# Recognition of molybdenum cofactor biosynthesis protein B by a minibinder

Target, molybdenum cofactor biosynthesis protein B: MHVSAFVVTCSDSRNAARDESGRVLREVLEAEGHTVSGYKVIPDEPEAIRATVAEAREAGARVVLFTGGTGIGRRDSTVETLQALFEKTLPGFGELFRMLSYQEIGSPAMMSRATAGTYQGMILFALPGSPQAVRLGMHKLILPELGHAVRELTR

Starting minibinder, 94 residues: DDDDFWSDYDLDDREDRRRYLRSQARYLRRLARRVRRLGGDDRELRRRYRRLARRLRRFERRFDDYDDEEEFFELVDEQRRLSDEYYEYEREAQ

Predicted starting complex, target first:
Amino acid sequence: MHVSAFVVTCSDSRNAARDESGRVLREVLEAEGHTVSGYKVIPDEPEAIRATVAEAREAGARVVLFTGGTGIGRRDSTVETLQALFEKTLPGFGELFRMLSYQEIGSPAMMSRATAGTYQGMILFALPGSPQAVRLGMHKLILPELGHAVRELTR
Amino acid sequence: DDDDFWSDYDLDDREDRRRYLRSQARYLRRLARRVRRLGGDDRELRRRYRRLARRLRRFERRFDDYDDEEEFFELVDEQRRLSDEYYEYEREAQ
């Protein structure tokens, strides 16, 4: 099953021309036959994140992929903002992502707050902002299950 | 220590470009080592792994020896392709 996905980079400093993590997301989605219905680089601010989720829904996306804003720094607000929107949380996503990250980098993996949940007929995923973290999450967790997960939204 | 999974890089900055490619090379080596034996006795999977390993060694020889921005982004593209192919190999070999 192929789905429509919207890609969002949460960063105060990047622009689209130099956004490697956002490029990786778009490329791996398209290589698997999914449609990228939109792409934005936004500041890590609650209002921008909420507006972008609304834009993604209006564009017909079934999946929204966020990269960035998942650490514990002062500017890292993506996780809290998305969690306040979630109708159902997918706690297994964050658990498995941290397990896989631990295998790569050891104890620093505990600093990641990667998460996923449902909202208004979509699944929202939050990944760290590095290309390596995006590749790990996409190849090991998201892409293998994406069609199944979107089908479950309508049962 | 000199390879930070969480690091952010300014790819307009020449020093960060070098740090980035060095970080990607280390990450690829770890990924390649993780999947090295997954092919078992399957002759085709082992041949495919050897081809990927040769490309990785070629990338490792090139990433400190580029002259300009165009060559840098060609190396970034090759790193991306290698990463994706190693993940595909892992998926098929399991």
């Amino acid at each position: 099953m192929h789905v429509s996905a919207f890609v969002v980079t949460c960063s105060d400093s990047r622009n689209a021309a130099r956004d490697e993590s956002g490029r990786v997301l778009r490329e791996v989605l398209e290589a698997e036959g999914h449609t990228v219905s939109g792409y934005k680089v936004i500041p890590d601010e609650p209002e921008a994140i909420r507006a972008t989720v609304a834009e993604a829904r209006e564009a017909g996306a079934r999946v929204v992929l966020f990269t960035g804003g998942t650490g514990i720094g002062r500017r890292d607000s993506t996780v809290e903002t998305l969690q306040a929107l979630f109708e159902k949380t997918l706690p297994g996503f964050g658990e498995l992502f941290r397990m896989l990250s631990y295998q790569e980098i050891g104890s620093p993996a505990m600093m990641s707050r990667a998460t996923a949940g449902t909202y208004q007929g979509m699944i929202l995923f939050a990944l760290p902002g590095s290309p390596q973290a995006v590749r790990l999450g996409m190849h090991k967790l998201i892409l293998p299950e994406l069609g199944h997960a979107v089908r479950e939204l309508t049962r | 220590d000199d390879d930070d999974f969480w690091s952010d890089y300014d790819l307009d900055d020449r020093e960060d470009r070098r740090r980035y490619l060095r970080s990607q090379a280390r990450y690829l080596r770890r990924l390649a080592r993780r999947v090295r034996r997954l092919g078992g006795d399957d002759r085709e999977l082992r041949r495919r792994y050897r081809r990927l390993a040769r490309r990785l060694r070629r990338f490792e020889r090139r990433f400190d020896d580029y002259d300009d921005e165009e060559e840098f982004f060609e190396l970034v593209d090759e790193q991306r392709r290698l990463s994706d192919e190693y993940y595909e190999y892992e998926r098929e070999a399991q």

The target site combines helices and loops. It offers nonpolar surface around Ile105, the polar Gln132, and many charged side chains, including Arg14, Arg18, Glu20, Glu104, Arg135 and Lys140. The binder meets it with an N-terminal loop and its first and third helices.

All structures and effects on binding described here are computed predictions, not laboratory measurements. Each variant is compared with its parent, the best design up to that point.

## Y87E

For this binder, Y87E is predicted to hinder binding severely. In the parent, Tyr87 of helix 3 rests against target Arg135, His139 and Lys140; the variant cannot be placed reliably on the target. Glutamate might seem suited to these basic neighbours, but its charge apparently cannot replace the broad face of a ring. Tyrosine stays.

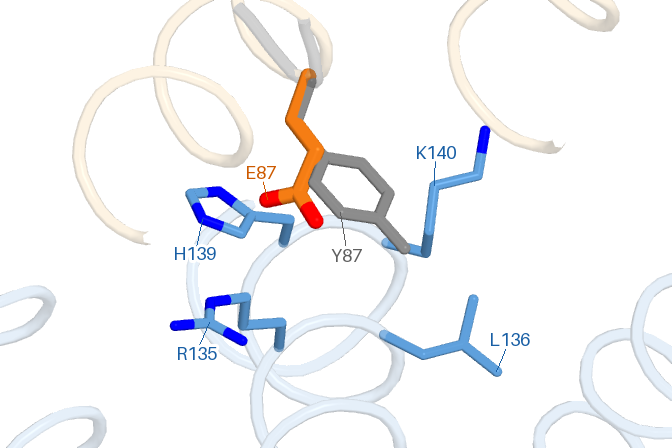
Y87E overlaid on the parent's pose, with the old side chain gray, the new one orange, and target Arg135, Leu136, His139 and Lys140 blue. Each close-up shows one of several predicted models, with close polar atoms joined by dashes; the description keeps to bonds found in a majority of the models.

## D12W and R34L

Once D12W and R34L are made, the binder is expected to grip far more loosely than its parent. Its loop residue Asp12 forms a salt bridge with target Arg18, and Arg34 in helix 1 forms another with target Glu104. Both charges disappear, and no dependable binding arrangement emerges. The two effects cannot be separated, and neither edit is kept.

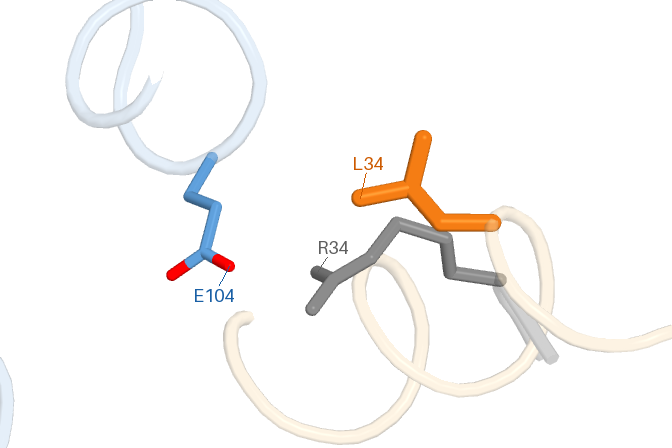
R34L beside target Glu104.

## S23E and Q79H

The interface with S23E and Q79H is likely about as good as the parent's. Binder Ser23, in helix 1, hydrogen-bonds to target Gln132, which glutamate only grazes. Position 79 in helix 3 hardly reaches target Arg135 with either side chain. The binder shifts, gaining contacts through Asp1 and losing some through Phe5, perhaps an even exchange. The parent is retained.

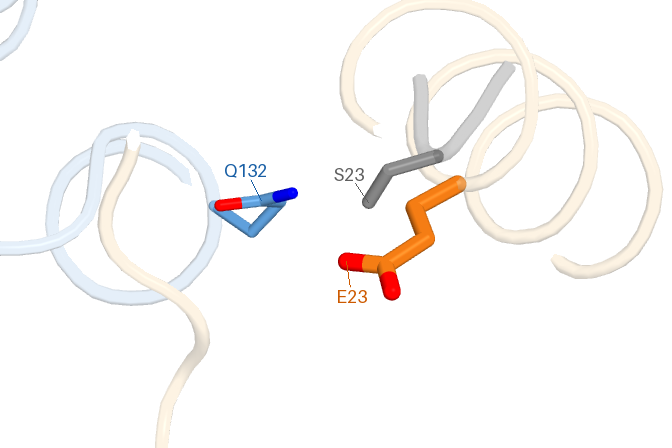
S23E beside target Gln132.

## R30I

The complex bearing R30I is likely tighter than the parent complex. Arg30 in binder helix 1 makes only glancing contact with target Glu104, despite their opposite charges. Isoleucine packs against that residue, suggesting that the carbon stem of a glutamate can serve as useful packing surface. Binder Trp6 and Val76 also gain contacts, while a few others lapse. R30I is carried forward.

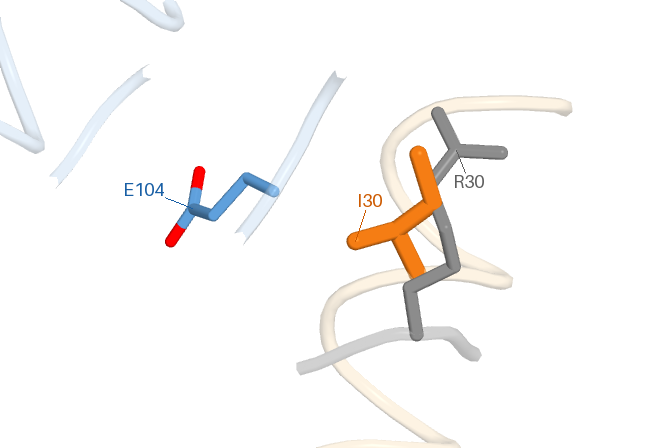
R30I beside target Glu104.

## D12P

D12P is predicted to impair binding greatly. The parent's Asp12 both lies against target Arg18 and pairs with its charge, whereas the variant has no well-defined placement. Proline removes the charge and restricts the loop's backbone, and either could be responsible. The edit is dropped.

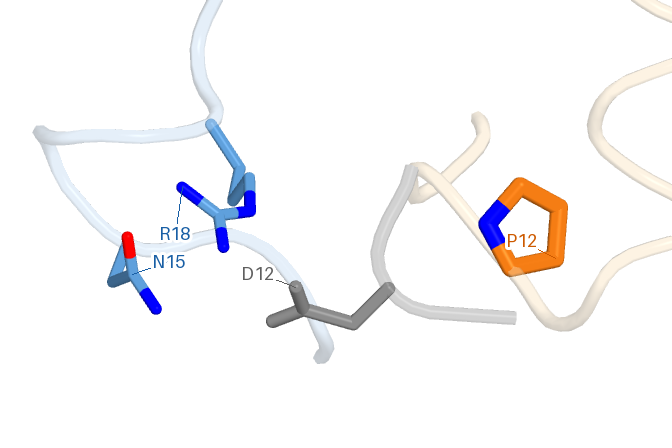
D12P overlaid on the parent's pose, near target Asn15 and Arg18.

## R80I

With R80I, the binder is expected to hold the target much more loosely. Arg80 in helix 3 forms salt bridges with target Glu20 and Glu27 and a backbone hydrogen bond with Arg135, although it also sits near the like charge of target Arg23. The variant yields no trustworthy complex. A branched hydrocarbon plausibly fits poorly among so many charges, and the parent stands.

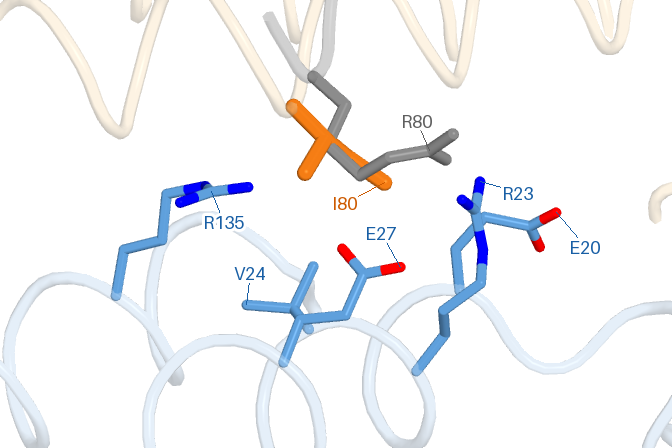
R80I among target Glu20, Arg23, Val24, Glu27 and Arg135.

## D12N and E69I

The interface with D12N and E69I is likely far worse than the parent's. Binder Asp12 in the loop and Glu69 in helix 3 both pair with target Arg18. Asparagine merely brushes that arginine, and isoleucine finds no stable contact. This suggests that Arg18 needs acidic partners, without showing which matters more. Both edits are discarded.

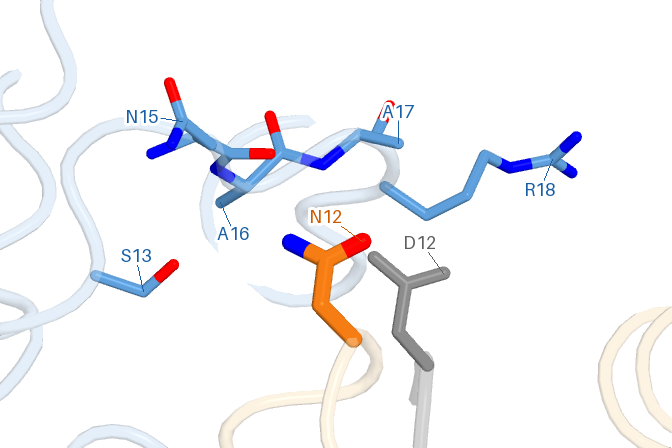
D12N near target Ser13, Asn15 and Arg18.

## E90Y

The complex bearing E90Y is likely much looser. Glu90, near the end of binder helix 3, forms a salt bridge with target Lys140. Neutral tyrosine cannot reproduce that pairing, which may be why the variant's position on the target is left uncertain. Glutamate stays.

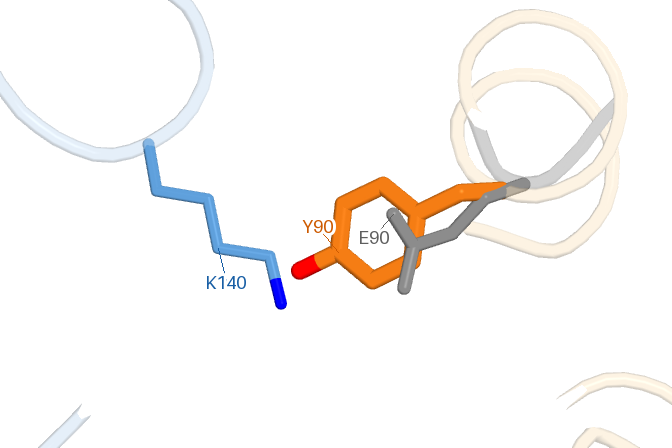
E90Y beside target Lys140.

## V76I and Y87D

Together, V76I and Y87D are predicted to hinder binding severely. In the parent's helix 3, Val76 contacts target Glu20, and Tyr87 lies against target Arg135 and His139. No reliable arrangement remains. The result echoes Y87E, another exchange of this ring for an acid, though the extra bulk at position 76 could contribute. Neither edit is kept.

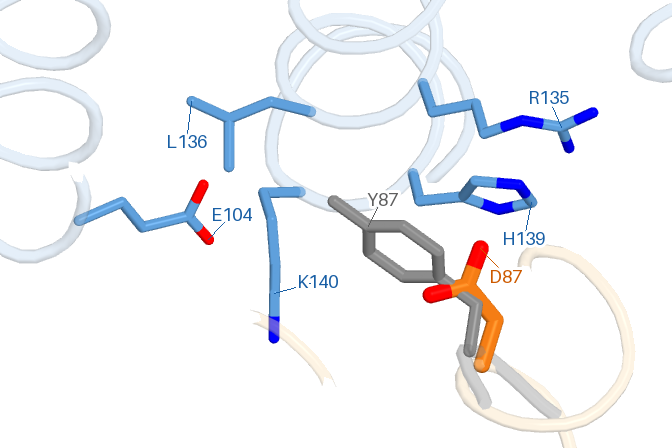
Y87D overlaid on the parent's pose, near target Arg135, His139 and Lys140.

## L56A and R80S

Once L56A and R80S are made, the binder is expected to grip more tightly than its parent. Position 56, in helix 2, has no steady contact with the target before or after. Binder Ser80 gives up arginine's salt bridges but adds a hydrogen bond to target Arg135 and removes the like charge beside target Arg23.

Those bridges thus appear dispensable, and a small polar group may suit this patch where isoleucine does not. An indirect contribution from L56A remains possible. Both edits are carried forward.

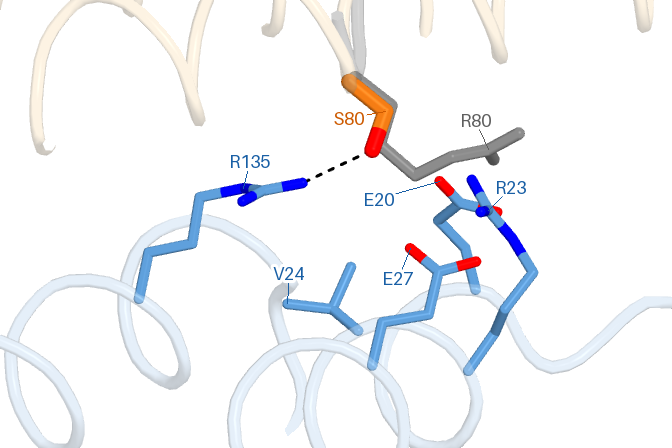
R80S among target Glu20, Arg23, Val24, Glu27 and Arg135.

## V76E

The interface with V76E is likely worse than the parent's. Binder Val76 packs against target Glu20. Glutamate keeps that contact but brings two negative charges together, a probable source of repulsion. The neighbouring binder Asp77 also loses its salt bridge with target Arg23. Valine stays.

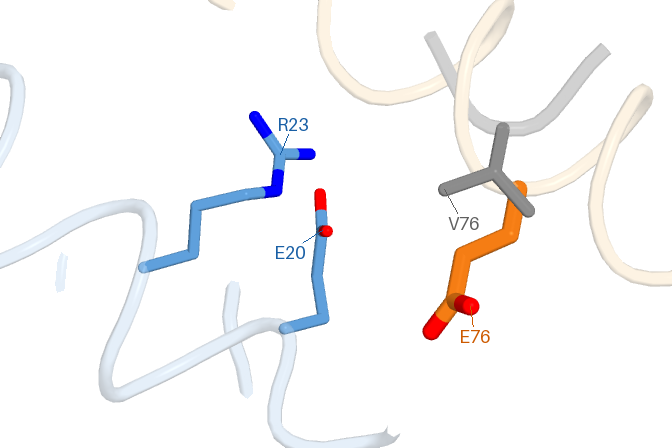
V76E near target Glu20 and Arg23.

## D84Q

The complex bearing D84Q is likely about as tight as the parent's. Asp84 in binder helix 3 forms a salt bridge with target Arg135 but lies near the negative target Glu27. Glutamine instead hydrogen-bonds to target Arg135 and His139. The new bonds and reduced repulsion may balance the lost bridge, and the parent is retained.

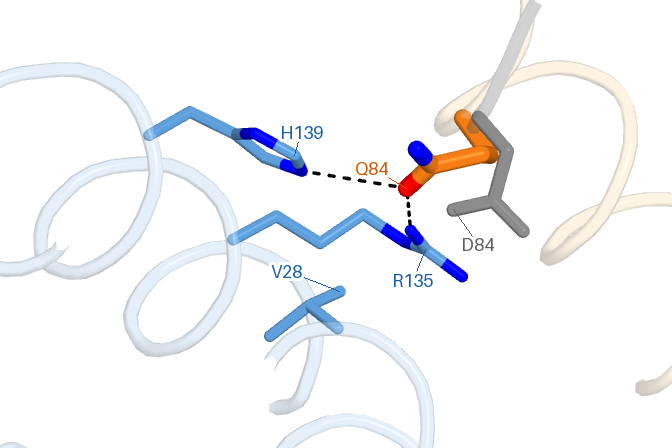
D84Q near target Val28, Arg135 and His139.

## Q24E

For this binder, Q24E is predicted to help binding. Gln24 in helix 1 hydrogen-bonds to target Gln132; glutamate preserves that bond and adds packing. Binder Ser83 also gains a hydrogen bond to Gln132, and binder Trp6 gains one to target Ser101 along with contact with Leu136. The benefit may therefore be spread over several positions. Q24E is carried forward.

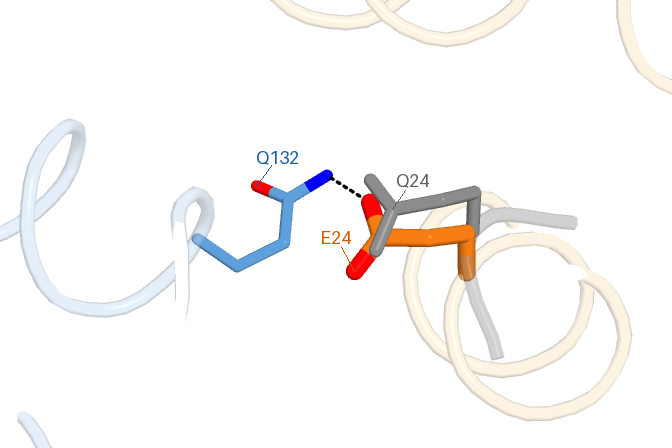
Q24E beside target Gln132.

## F5W and Q79D

With F5W and Q79D, the binder is expected to hold the target more tightly. In its loop, Phe5 contacts target Ile105 and makes a backbone hydrogen bond with Ser130. Tryptophan lacks that bond but spans target Ile105 and Pro108, and binder Tyr27 now reaches Ile105 too. Position 79 only skims target Gln132 before and after. Wider nonpolar coverage is a plausible explanation, although neither edit is tested alone. Both are carried forward.

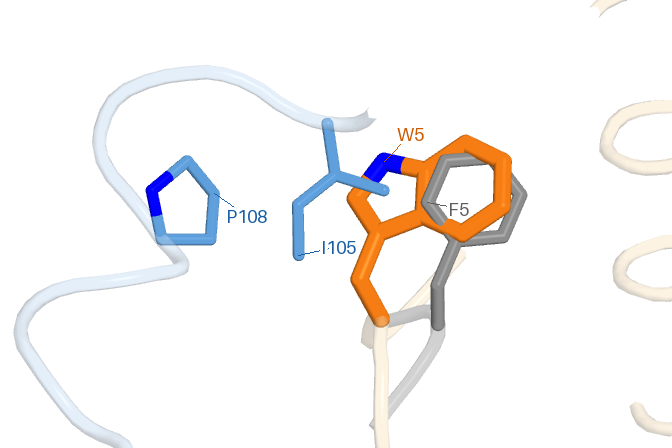
F5W beside target Ile105 and Pro108.

## S7I and S80N

The interface with S7I and S80N is likely worse than the parent's. Binder loop position 7 remains at the fringe of target Ser130. Binder Asn80 keeps a hydrogen bond to target Arg135 and adds one to Glu20, yet helix 1 loses packing against target Ile105 and Glu104. The extra bond may not repay those losses, and either edit could be responsible. The parent stands.

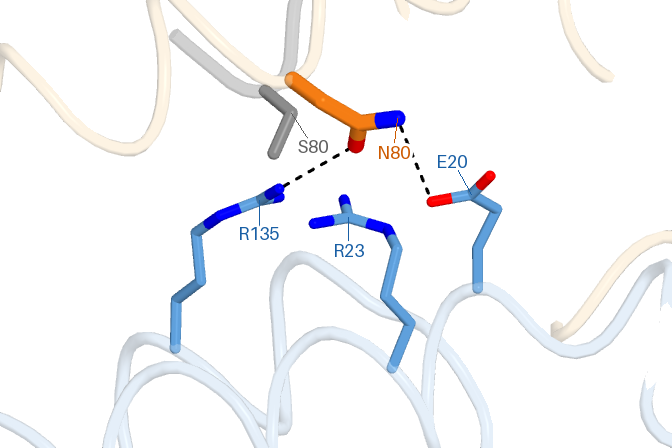
S80N near target Glu20, Arg23 and Arg135.

## I30R and D84Y

The complex bearing I30R and D84Y is likely far looser. Binder Arg30 replaces packing against target Glu104 with a salt bridge and hydrogen-bonds to Gln132. Binder Tyr84 gives up the bridge to target Arg135 and reaches Val28, Ala31, Glu32 and His139. The binder shifts, parting its Trp5 from target Pro108 and its Trp6 from target Ser101. The local gains seem to come at the loop's expense, and both edits are dropped.

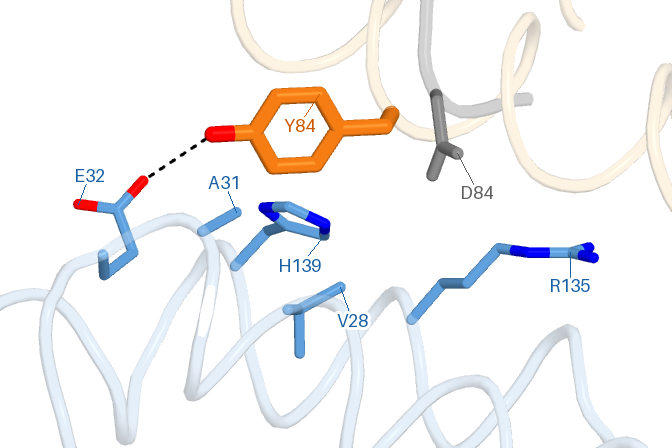
D84Y among target Val28, Ala31, Glu32, Arg135 and His139.

## D8W

D8W is predicted to hinder binding. Asp8 in the binder loop forms a salt bridge with target Arg14, whereas tryptophan lies against target Ser11 and Asp19. Binder Trp6 gains backbone hydrogen bonds, but binder Tyr27 leaves target Ile105. The charge pair and that packing appear to be worth more than their replacements. Aspartate stays.

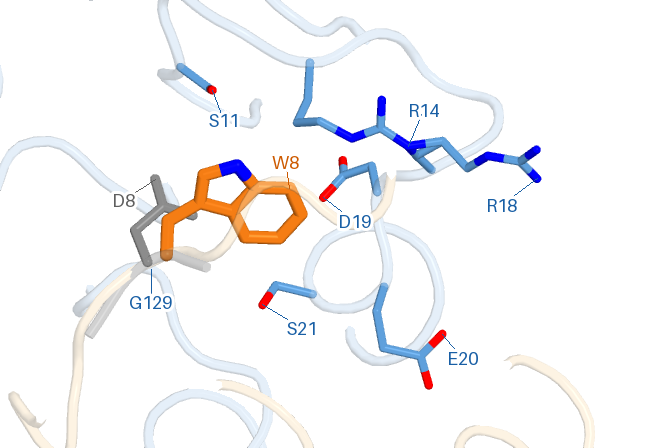
D8W near target Ser11, Arg14, Arg18 and Asp19.

## E69Y

Once E69Y is made, the binder is expected to grip far more loosely. Tyrosine still touches target Arg18 but cannot form the salt bridge made by binder Glu69. Packing is also lost at target Pro108, Pro131 and Ile105. This single edit strengthens the inference that Arg18 needs a countercharge, and the parent is retained.

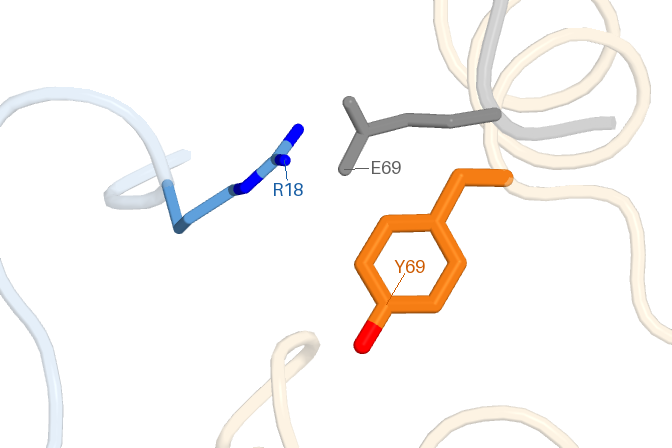
E69Y beside target Arg18.

## The resulting design

The best design carries F5W, Q24E, R30I, L56A, Q79D and R80S. It is predicted to bind far better than the starting design, and its interface is modelled with confidence.

Final sequence: DDDDWWSDYDLDDREDRRRYLRSEARYLRILARRVRRLGGDDRELRRRYRRLARRARRFERRFDDYDDEEEFFELVDEDSRLSDEYYEYEREAQ

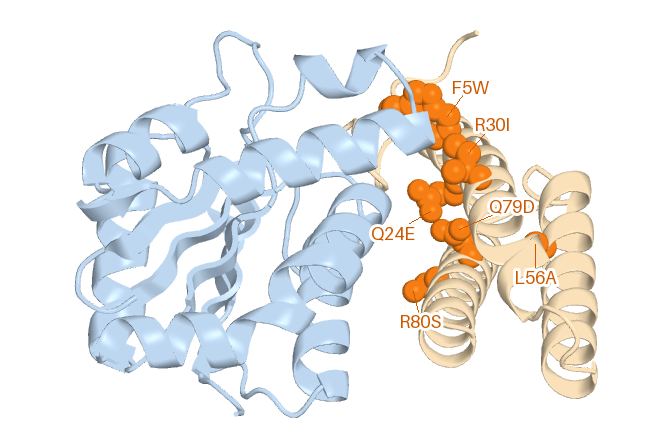
The whole final complex, with the target pale blue, the binder pale orange and side chains that differ from the start as orange spheres.

## What this target wants from a binder

The predictions favor aromatic packing supported by well-placed acids. Binder Trp5 covers target Ile105 and Pro108, while Trp6 nestles among target Phe97, Ile105, Pro128 and Leu136. In helix 3, Tyr87 supplies a ring against target Arg135 and His139. Acids are favored at binder positions 12 and 69 for target Arg18, at 8 for Arg14, and at 90 for Lys140.

Along helix 1, the predictions prefer Glu24 against target Gln132 and a nonpolar Ile30 against target Glu104, which also pairs with binder Arg34. In helix 3, an uncharged Val76 and a small polar Ser80 suit the region around target Glu20 and Arg135, while position 84 tolerates aspartate or glutamine. The support for Ser80 and Trp5 comes from paired edits.

The predictions disfavor an acid at binder position 76 or 87, isoleucine at 80, and replacing the acids at 8, 12, 69 or 90 with neutral residues. A new contact is best judged by whether the existing packing and charge pairs survive alongside it.